Mutating a helical minibinder against a DUF2846 protein

An arginine stands out at this site, on a helix lined with lysines and beside a loop of mostly small and hydrophobic residues. The target is a DUF2846 domain-containing protein from Flavobacteriaceae, and the design is an 87-residue minibinder. All structures and effects on binding are a prediction model's plausible guesses, not measurements.

The target sequence is: MKKSLLLLIVLIQSTLAFAQPPAETSTVYFTRANALGALINFTYFDGEEAIGKFNGLGYFVYECEPGKHLFWARSENKSFVEADLKAGGTYLIDVVPKMGGLKASVRLIPVNVSDYKMKRIQKLVTRQEAKTFTEEELEEIQTDMAEVIARGMENYEKMQEKGKDVKQLHAEMTITEEDLLFEKKSKK

The starting binder is: SRELELLFWQALEVIEEALDEADDAGDDDLDDEIFAILDASQRRGDNEDSFIEAMAELASVFAARGNTAGAAELLRIILLIRRVRAQ

Modelled complex:
């Protein structure tokens, strides 16, 4: 029947459209599961691009091209992670505040779930929705922090020139969706 | 001011210690209560007044749960914050 063939073609195209992800992106979770310095904003970057800013408990999800990235965050200090991301891979960077001299310091920790305490992160991701940032918000950060961005990239270049160790998010340090879910005792 | 920032930091240390103790004890109900209060504070407005309200709510929760030391410390910090802000 002609109608049955037409329905099959439409169904196939619909499933292909939903089953086809955007071509070869990588996904990175940035999780702030510790309430210390909760009134202090941290600002997040991928190289020279602003990718987020928030205070308190929360997380955001960053989609980007696979391959080499420089992730960093700024508060009263700067913290850098060099990344090498697989296409279709999902990754986690934990954002740890610490007491600084004037405000909170920030540390970015690339996560391997086999040797990291995941419980607080799992509770965070399960209980909250990811924070989102509009293009207008990101552009405002980009403009307001242009000098900070330039100095951050200079600081990174100096670290490389001095051969200082930079934390590594390796391509194999992927996570699954199940790694981020909190399921303490199945409730019936 | 720097004095105010240190007082808010001290309050957050009390809260984080309570979260760590709840995590260690497997007290998911207390964890949920603390997270909910902090989340509600952020949603009310990302400001000091909203957080002071959250501190008062947490002091009540801590007292009800038998954490009288944590409750007293939060209340003491609230009073110091109000004194500093009045200067």

The binder's first helix lays F8, W9, L12 and E16 along the target loop from N34 to L39, and its E16, D20 and D23 pair with that arginine, R120. The second helix faces target L57, K123 and R127. Each mutant is made from, and compared with, the best design so far, which I call the parent sequence. Mutations are always in the binder.

We begin with D39Q in the second helix, where the aspartate only grazes target Q128. For binding to the target, the mutation is predicted to be inconsequential. The longer glutamine rests against Q128, and binder D31 gains a salt bridge to target R127 while binder F35 loses contact with it. These small changes may cancel, and the parent sequence stays.

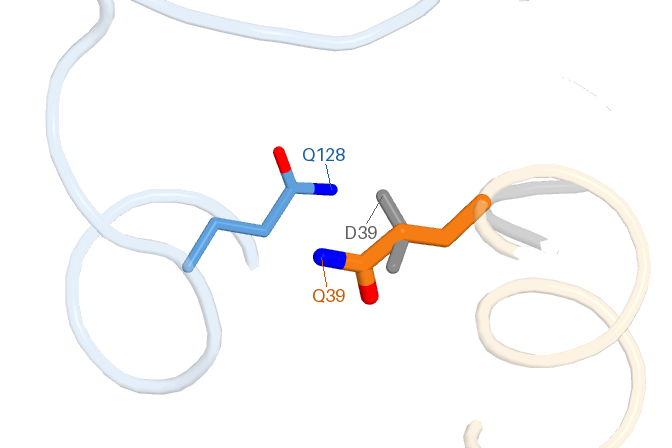
D39Q beside target Q128, with the old side chain in gray, the new one in orange and the target in blue. Throughout, dashed lines are the polar contacts of just the one model drawn; the text follows the consensus of the predictions, so the two can differ.

L6V shortens a first-helix leucine that brushes target M99. Predicted binding remains comparable, and L6 is retained. The valine makes no lasting target contact, so the leucine's light touch probably contributes little.

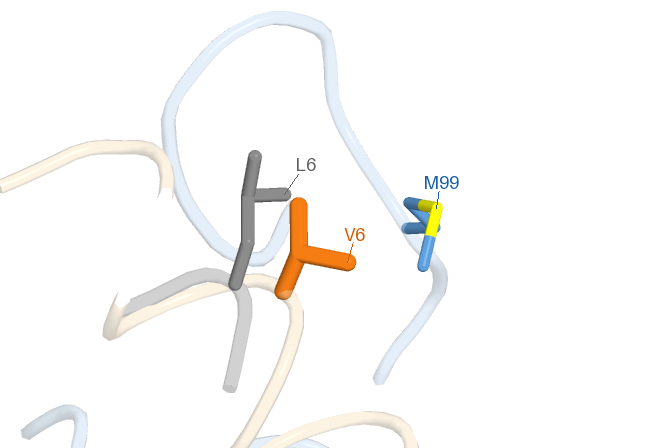
L6V with target M99.

W9Y/E16V changes two first-helix residues. W9 lies against target L36, G37, K98, M99 and A104. E16 packs along target N34 to L36, hydrogen-bonds to the A35 backbone and pairs with R120. This mutant is predicted to perform worse than the parent sequence. The model cannot place it reliably, so there are no contacts to explain the loss or assign it to either mutation.

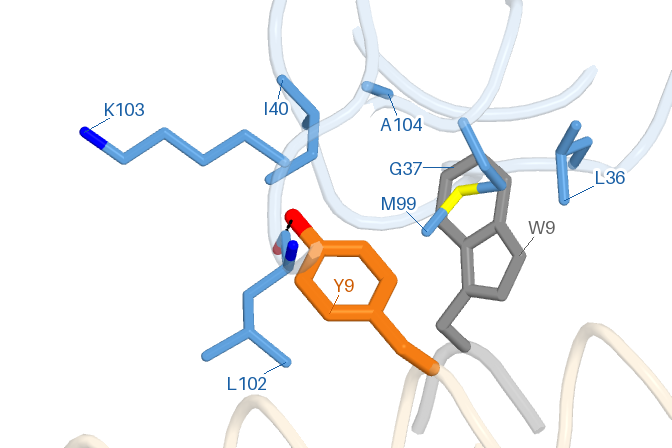
W9Y among target residues including L36, G37, M99 and A104.

D46G removes a binder loop side chain that hydrogen-bonds to target N55. Given this mutation, the model expects greatly improved binding, and the mutant becomes the parent sequence. G46 bonds to N55 through its backbone, binder Q42 switches from the backbone of target L57 to N55, and binder D39 settles against target Q128. Glycine's conformational freedom may let this end of the second helix seat better.

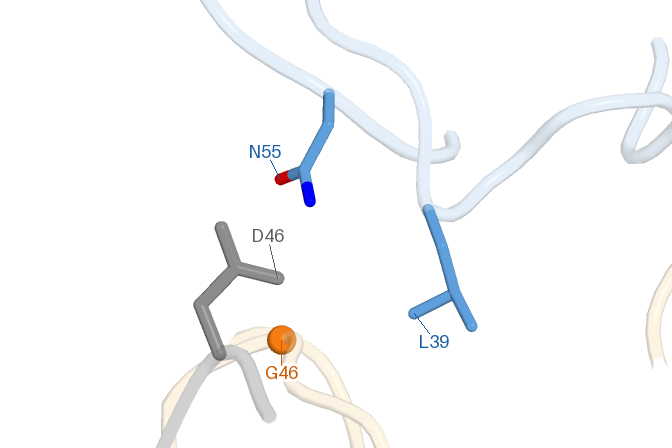
D46G with target L39 and N55.

E16D takes one methylene from the glutamate spanning target R120 and the N34 to L36 stretch. All told, the mutant is predicted to bind far more weakly, and it is dropped. The aspartate keeps the R120 salt bridge but loses the loop, including the bond to the A35 backbone. New contacts from binder D28 and D29 to target K184 do not compensate. Position 16 apparently needs reach, since charge alone falls short.

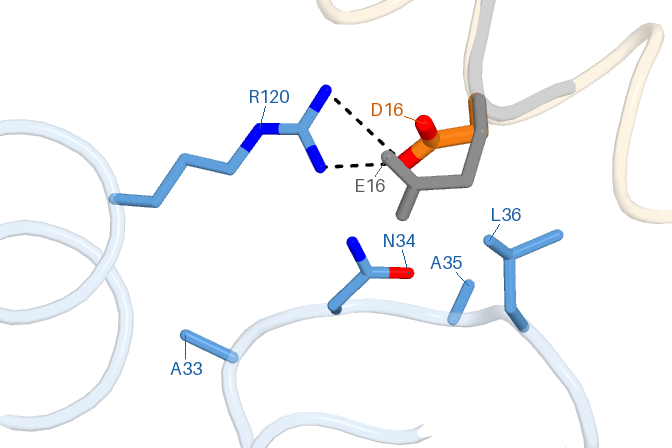
E16D with target A33 to L36 and R120.

L6V/W9I alters L6, now without a stable target contact, and the tryptophan lying between target L36 and G37 and target K98, M99 and A104. The pair is predicted to be very harmful to binding and is not kept. V6 stays out of contact, and I9 reaches only M99. Since L6V alone was neutral in the earlier parent sequence, losing the broad indole ring is the likely cause.

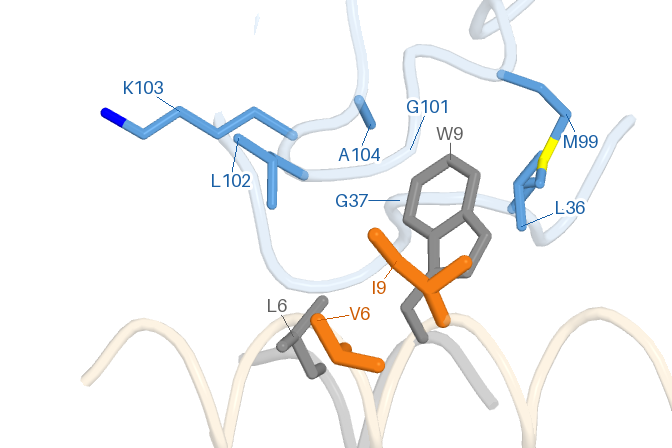
L6V/W9I with target residues including L36, G37, M99 and A104.

E16S/D39T replaces the glutamate linking the target loop to R120, and an aspartate that packs and hydrogen-bonds with target Q128. Modelled binding deteriorates, so the parent sequence stands. T39 preserves the hydrogen bond, but S16 merely skims target A35 and L36, and neither it nor binder D23 pairs with R120. I suspect the serine, although this mutant does not isolate it.

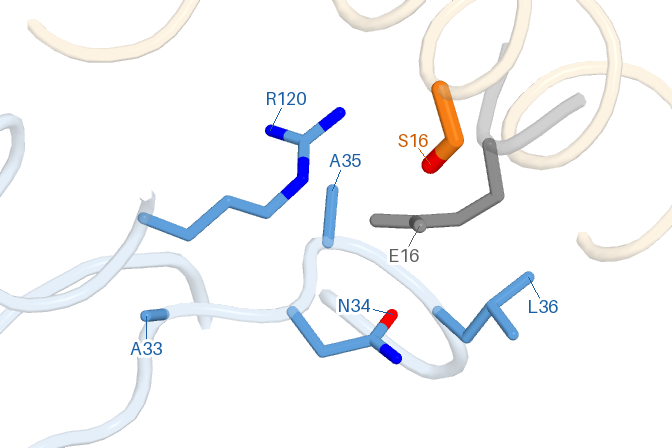
E16S with target A33 to L36 and R120.

E16F/F35E exchanges residue types between that same glutamate and a second-helix phenylalanine resting on target L57, R120, K123 and R127. The mutant is predicted to perform far worse than the parent sequence and is set aside. No reliable bound arrangement emerges, so the contacts cannot tell us why. A phenyl ring cannot supply glutamate's polar bonds, but either mutation could be responsible.

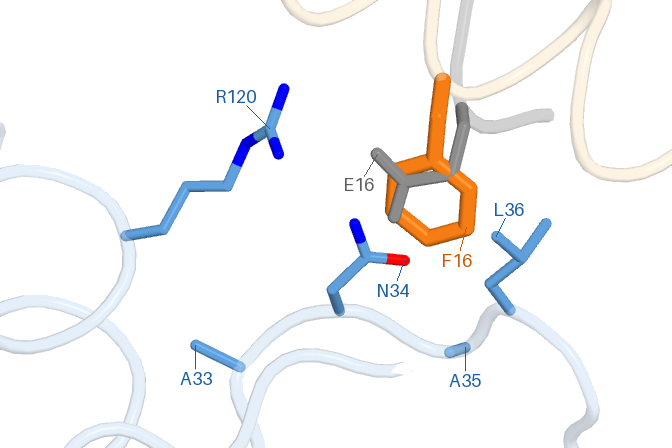
E16F with target A33 to L36 and R120.

L12S puts a small polar residue in place of a first-helix leucine covering target A35 to A38. Here the model expects much improved binding, and S12 joins G46 in the parent sequence. The serine still touches target L36 and now hydrogen-bonds to the G37 backbone. Binder W9, F35 and E48 gain contacts with target I40, L124 and L39, respectively, though binder E16 no longer packs against A35 and Q42 loses its bond to the N55 backbone. A target glycine leaves its backbone accessible, and a small hydroxyl side chain probably satisfies it while letting the helix sit closer.

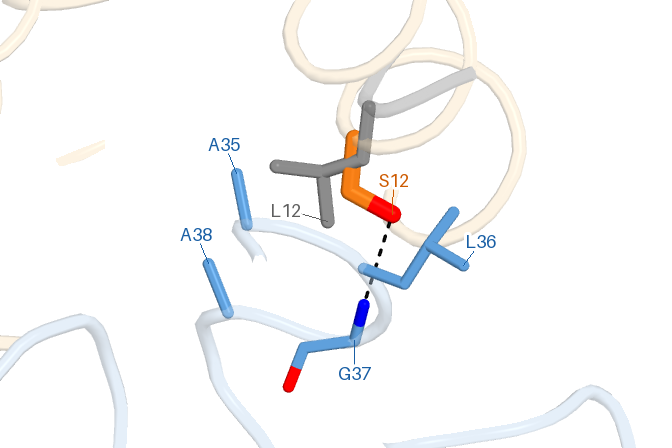
L12S with target A35 to A38.

S12T adds a methyl group to that serine, which sits on target L36 and bonds to G37. Overall, the mutant is predicted to bind no differently, and serine stays. Threonine keeps the backbone hydrogen bond and extends its packing to target G37 and A38, which suggests that the shared hydroxyl is what counts.

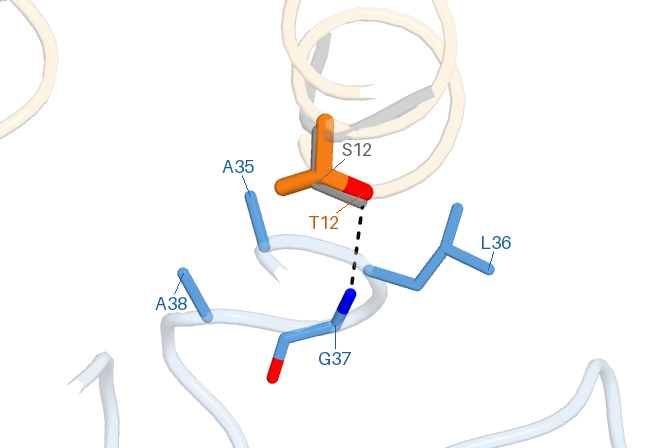
S12T with target A35 to A38.

D31T/F35M changes neighbors on the second helix: D31 forms a salt bridge with target K123, and F35 now lies on target L57, R120, K123 and L124. For binding, the pair is predicted to be beneficial, and both are carried forward. T31 touches K123 without the charge pair, and M35 keeps the ring's partners. K123 gains a salt bridge from binder D32 and a hydrogen bond from the backbone of binder D28. Flexible methionine may fit better among these long side chains, but neither mutation can be credited alone.

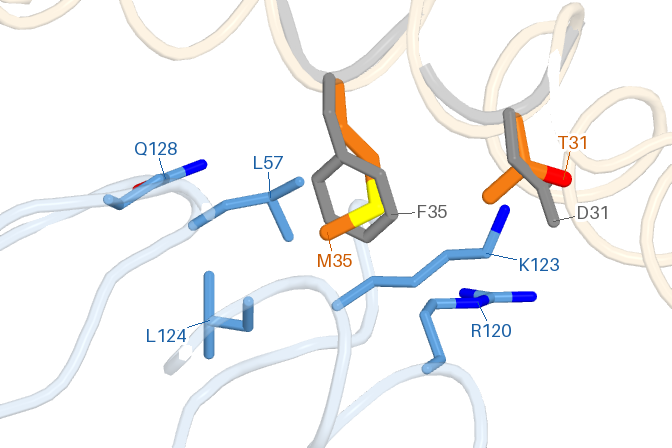
D31T/F35M with target L57, R120, K123, L124 and Q128.

Q42N shortens a second-helix amide that hydrogen-bonds to target N55 and K131. Computed binding remains comparable, and the parent sequence is unchanged. The asparagine bonds to the backbone of target L57 instead, perhaps an even trade.

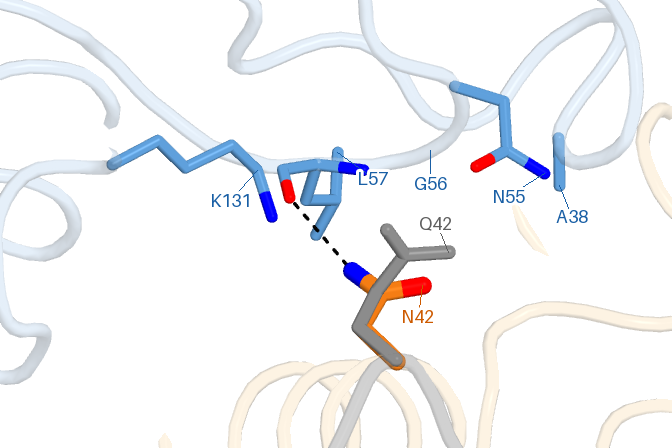
Q42N with target A38, N55 to L57 and K131.

S1N/Q42I alters the binder's first residue, which has no persistent target contact, along with the same glutamine bonded to target N55 and K131. The mutant is predicted to perform on par with the parent sequence, which is retained. N1 remains free, and I42 only brushes target N55 to L57 and K131. The hydrogen bonds at position 42 therefore seem dispensable.

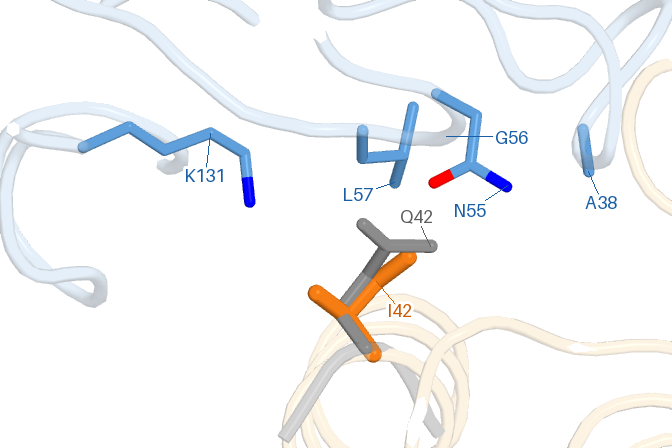
Q42I with target A38, N55 to L57 and K131.

S12L/M35L substitutes leucine for the serine bonded to target G37 and the methionine among target L57, R120, K123 and L124. Given these mutations, the model expects diminished binding, and neither is kept. L12 packs against the target loop without the hydrogen bond, binder W9 loses target I40, and L35 makes only glancing contacts. Reversing L12S plausibly costs something, and the shorter, branched residue at 35 may add to it.

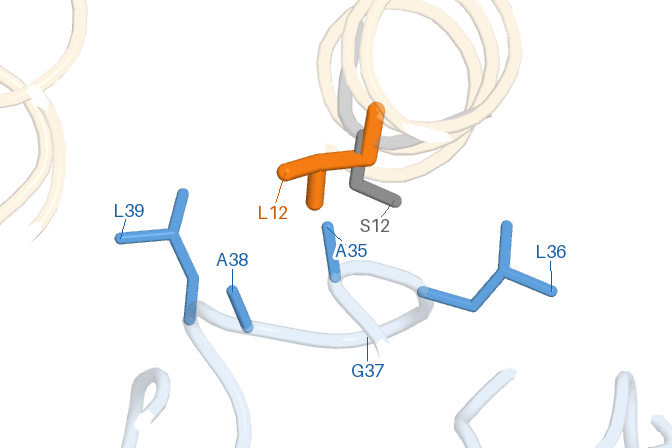
S12L with target A35 to L39.

D23P/F51D replaces a first-helix aspartate paired with target R120 and a third-helix phenylalanine lying on target A38 and L39. All told, the mutant is expected to bind much more weakly and is discarded. The binder shifts on the target, P23 makes no stable contact, and D51 touches L39 while hydrogen-bonding to target N55. Proline may distort the helix, and a carboxylate may suit the hydrophobic patch poorly, but their effects cannot be separated.

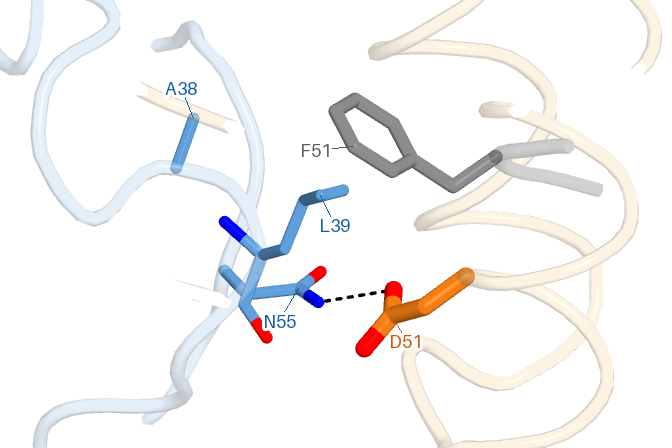
F51D with target A38, L39 and N55.

D29E lengthens a second-helix acid that pairs with target K184. The mutation is predicted to be inconsequential for binding, so D29 stays. The glutamate has no regular target partner, suggesting that this salt bridge is worth little, as solvent-exposed ones often are.

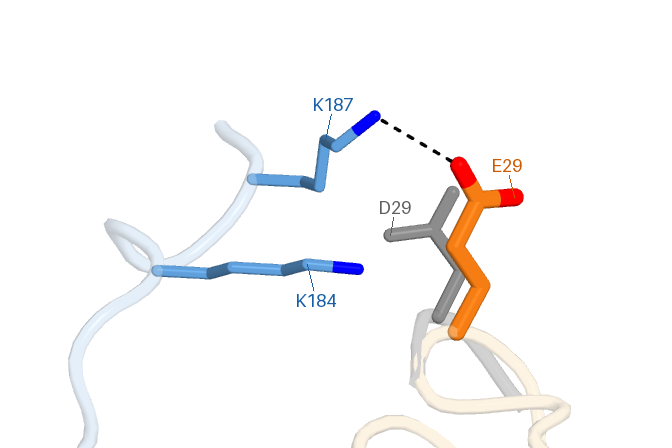
D29E with target K184 and K187.

M35W places an indole where methionine contacts target L57, R120, K123 and L124. Predicted binding deteriorates, and methionine is retained. Tryptophan touches the same residues, but binder D28 loses its packing and backbone bond with K123, and binder D32 loses its salt bridge to that lysine, although binder D23 gains one. The bulky ring probably nudges K123 out of a favorable arrangement.

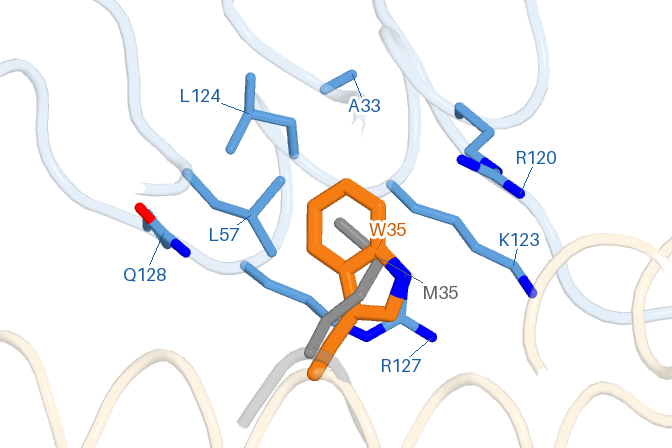
M35W with target residues including L57, R120, K123, L124 and R127.

R2N shortens an arginine that leans on target L102 from the start of the first helix. The mutant is predicted to perform on par with the parent sequence, and R2 stays. The asparagine scarcely reaches L102, so that contact appears to matter little.

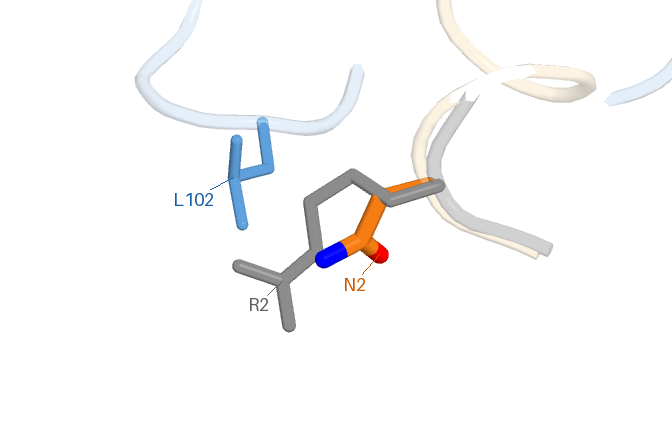
R2N with target L102.

The best design overall carries L12S/D31T/F35M/D46G. Its interface is modelled with confidence, and it is predicted to bind far better than the starting binder.

Its sequence is: SRELELLFWQASEVIEEALDEADDAGDDDLTDEIMAILDASQRRGGNEDSFIEAMAELASVFAARGNTAGAAELLRIILLIRRVRAQ

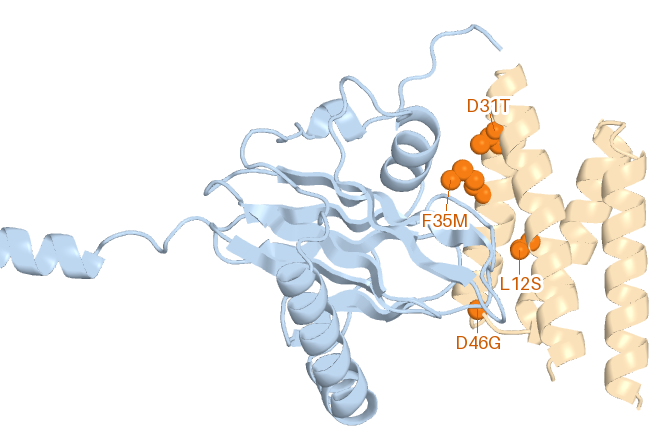
The final complex, with the target in pale blue, the binder in pale orange and the side chains that differ from the start as orange spheres.

The predictions favor a binder that fits closely along the target's N34 to I40 loop while engaging its basic helix. On the binder's first helix, that means a broad tryptophan at 9, a serine or threonine at 12 to bond with the target's G37 backbone, and a glutamate at 16, long enough to reach both the target's A35 backbone and R120. On the second, methionine at 35 together with threonine at 31 suits the surface around target L57 and K123, with nearby binder acids meeting the positive charges. Glycine is favored over aspartate at binder position 46, beside target N55.

Binder positions 1, 2, 6, 29, 39 and 42 appear tolerant of substitution. The predictions argue against shortening binder E16 or putting tryptophan at 35, and favor a hydroxyl over leucine at 12. Less certainly, because the evidence comes from paired mutations, they also discourage shrinking W9, placing a hydrophobic residue at 16, using leucine or glutamate at 35, and combining proline at 23 with aspartate at 51.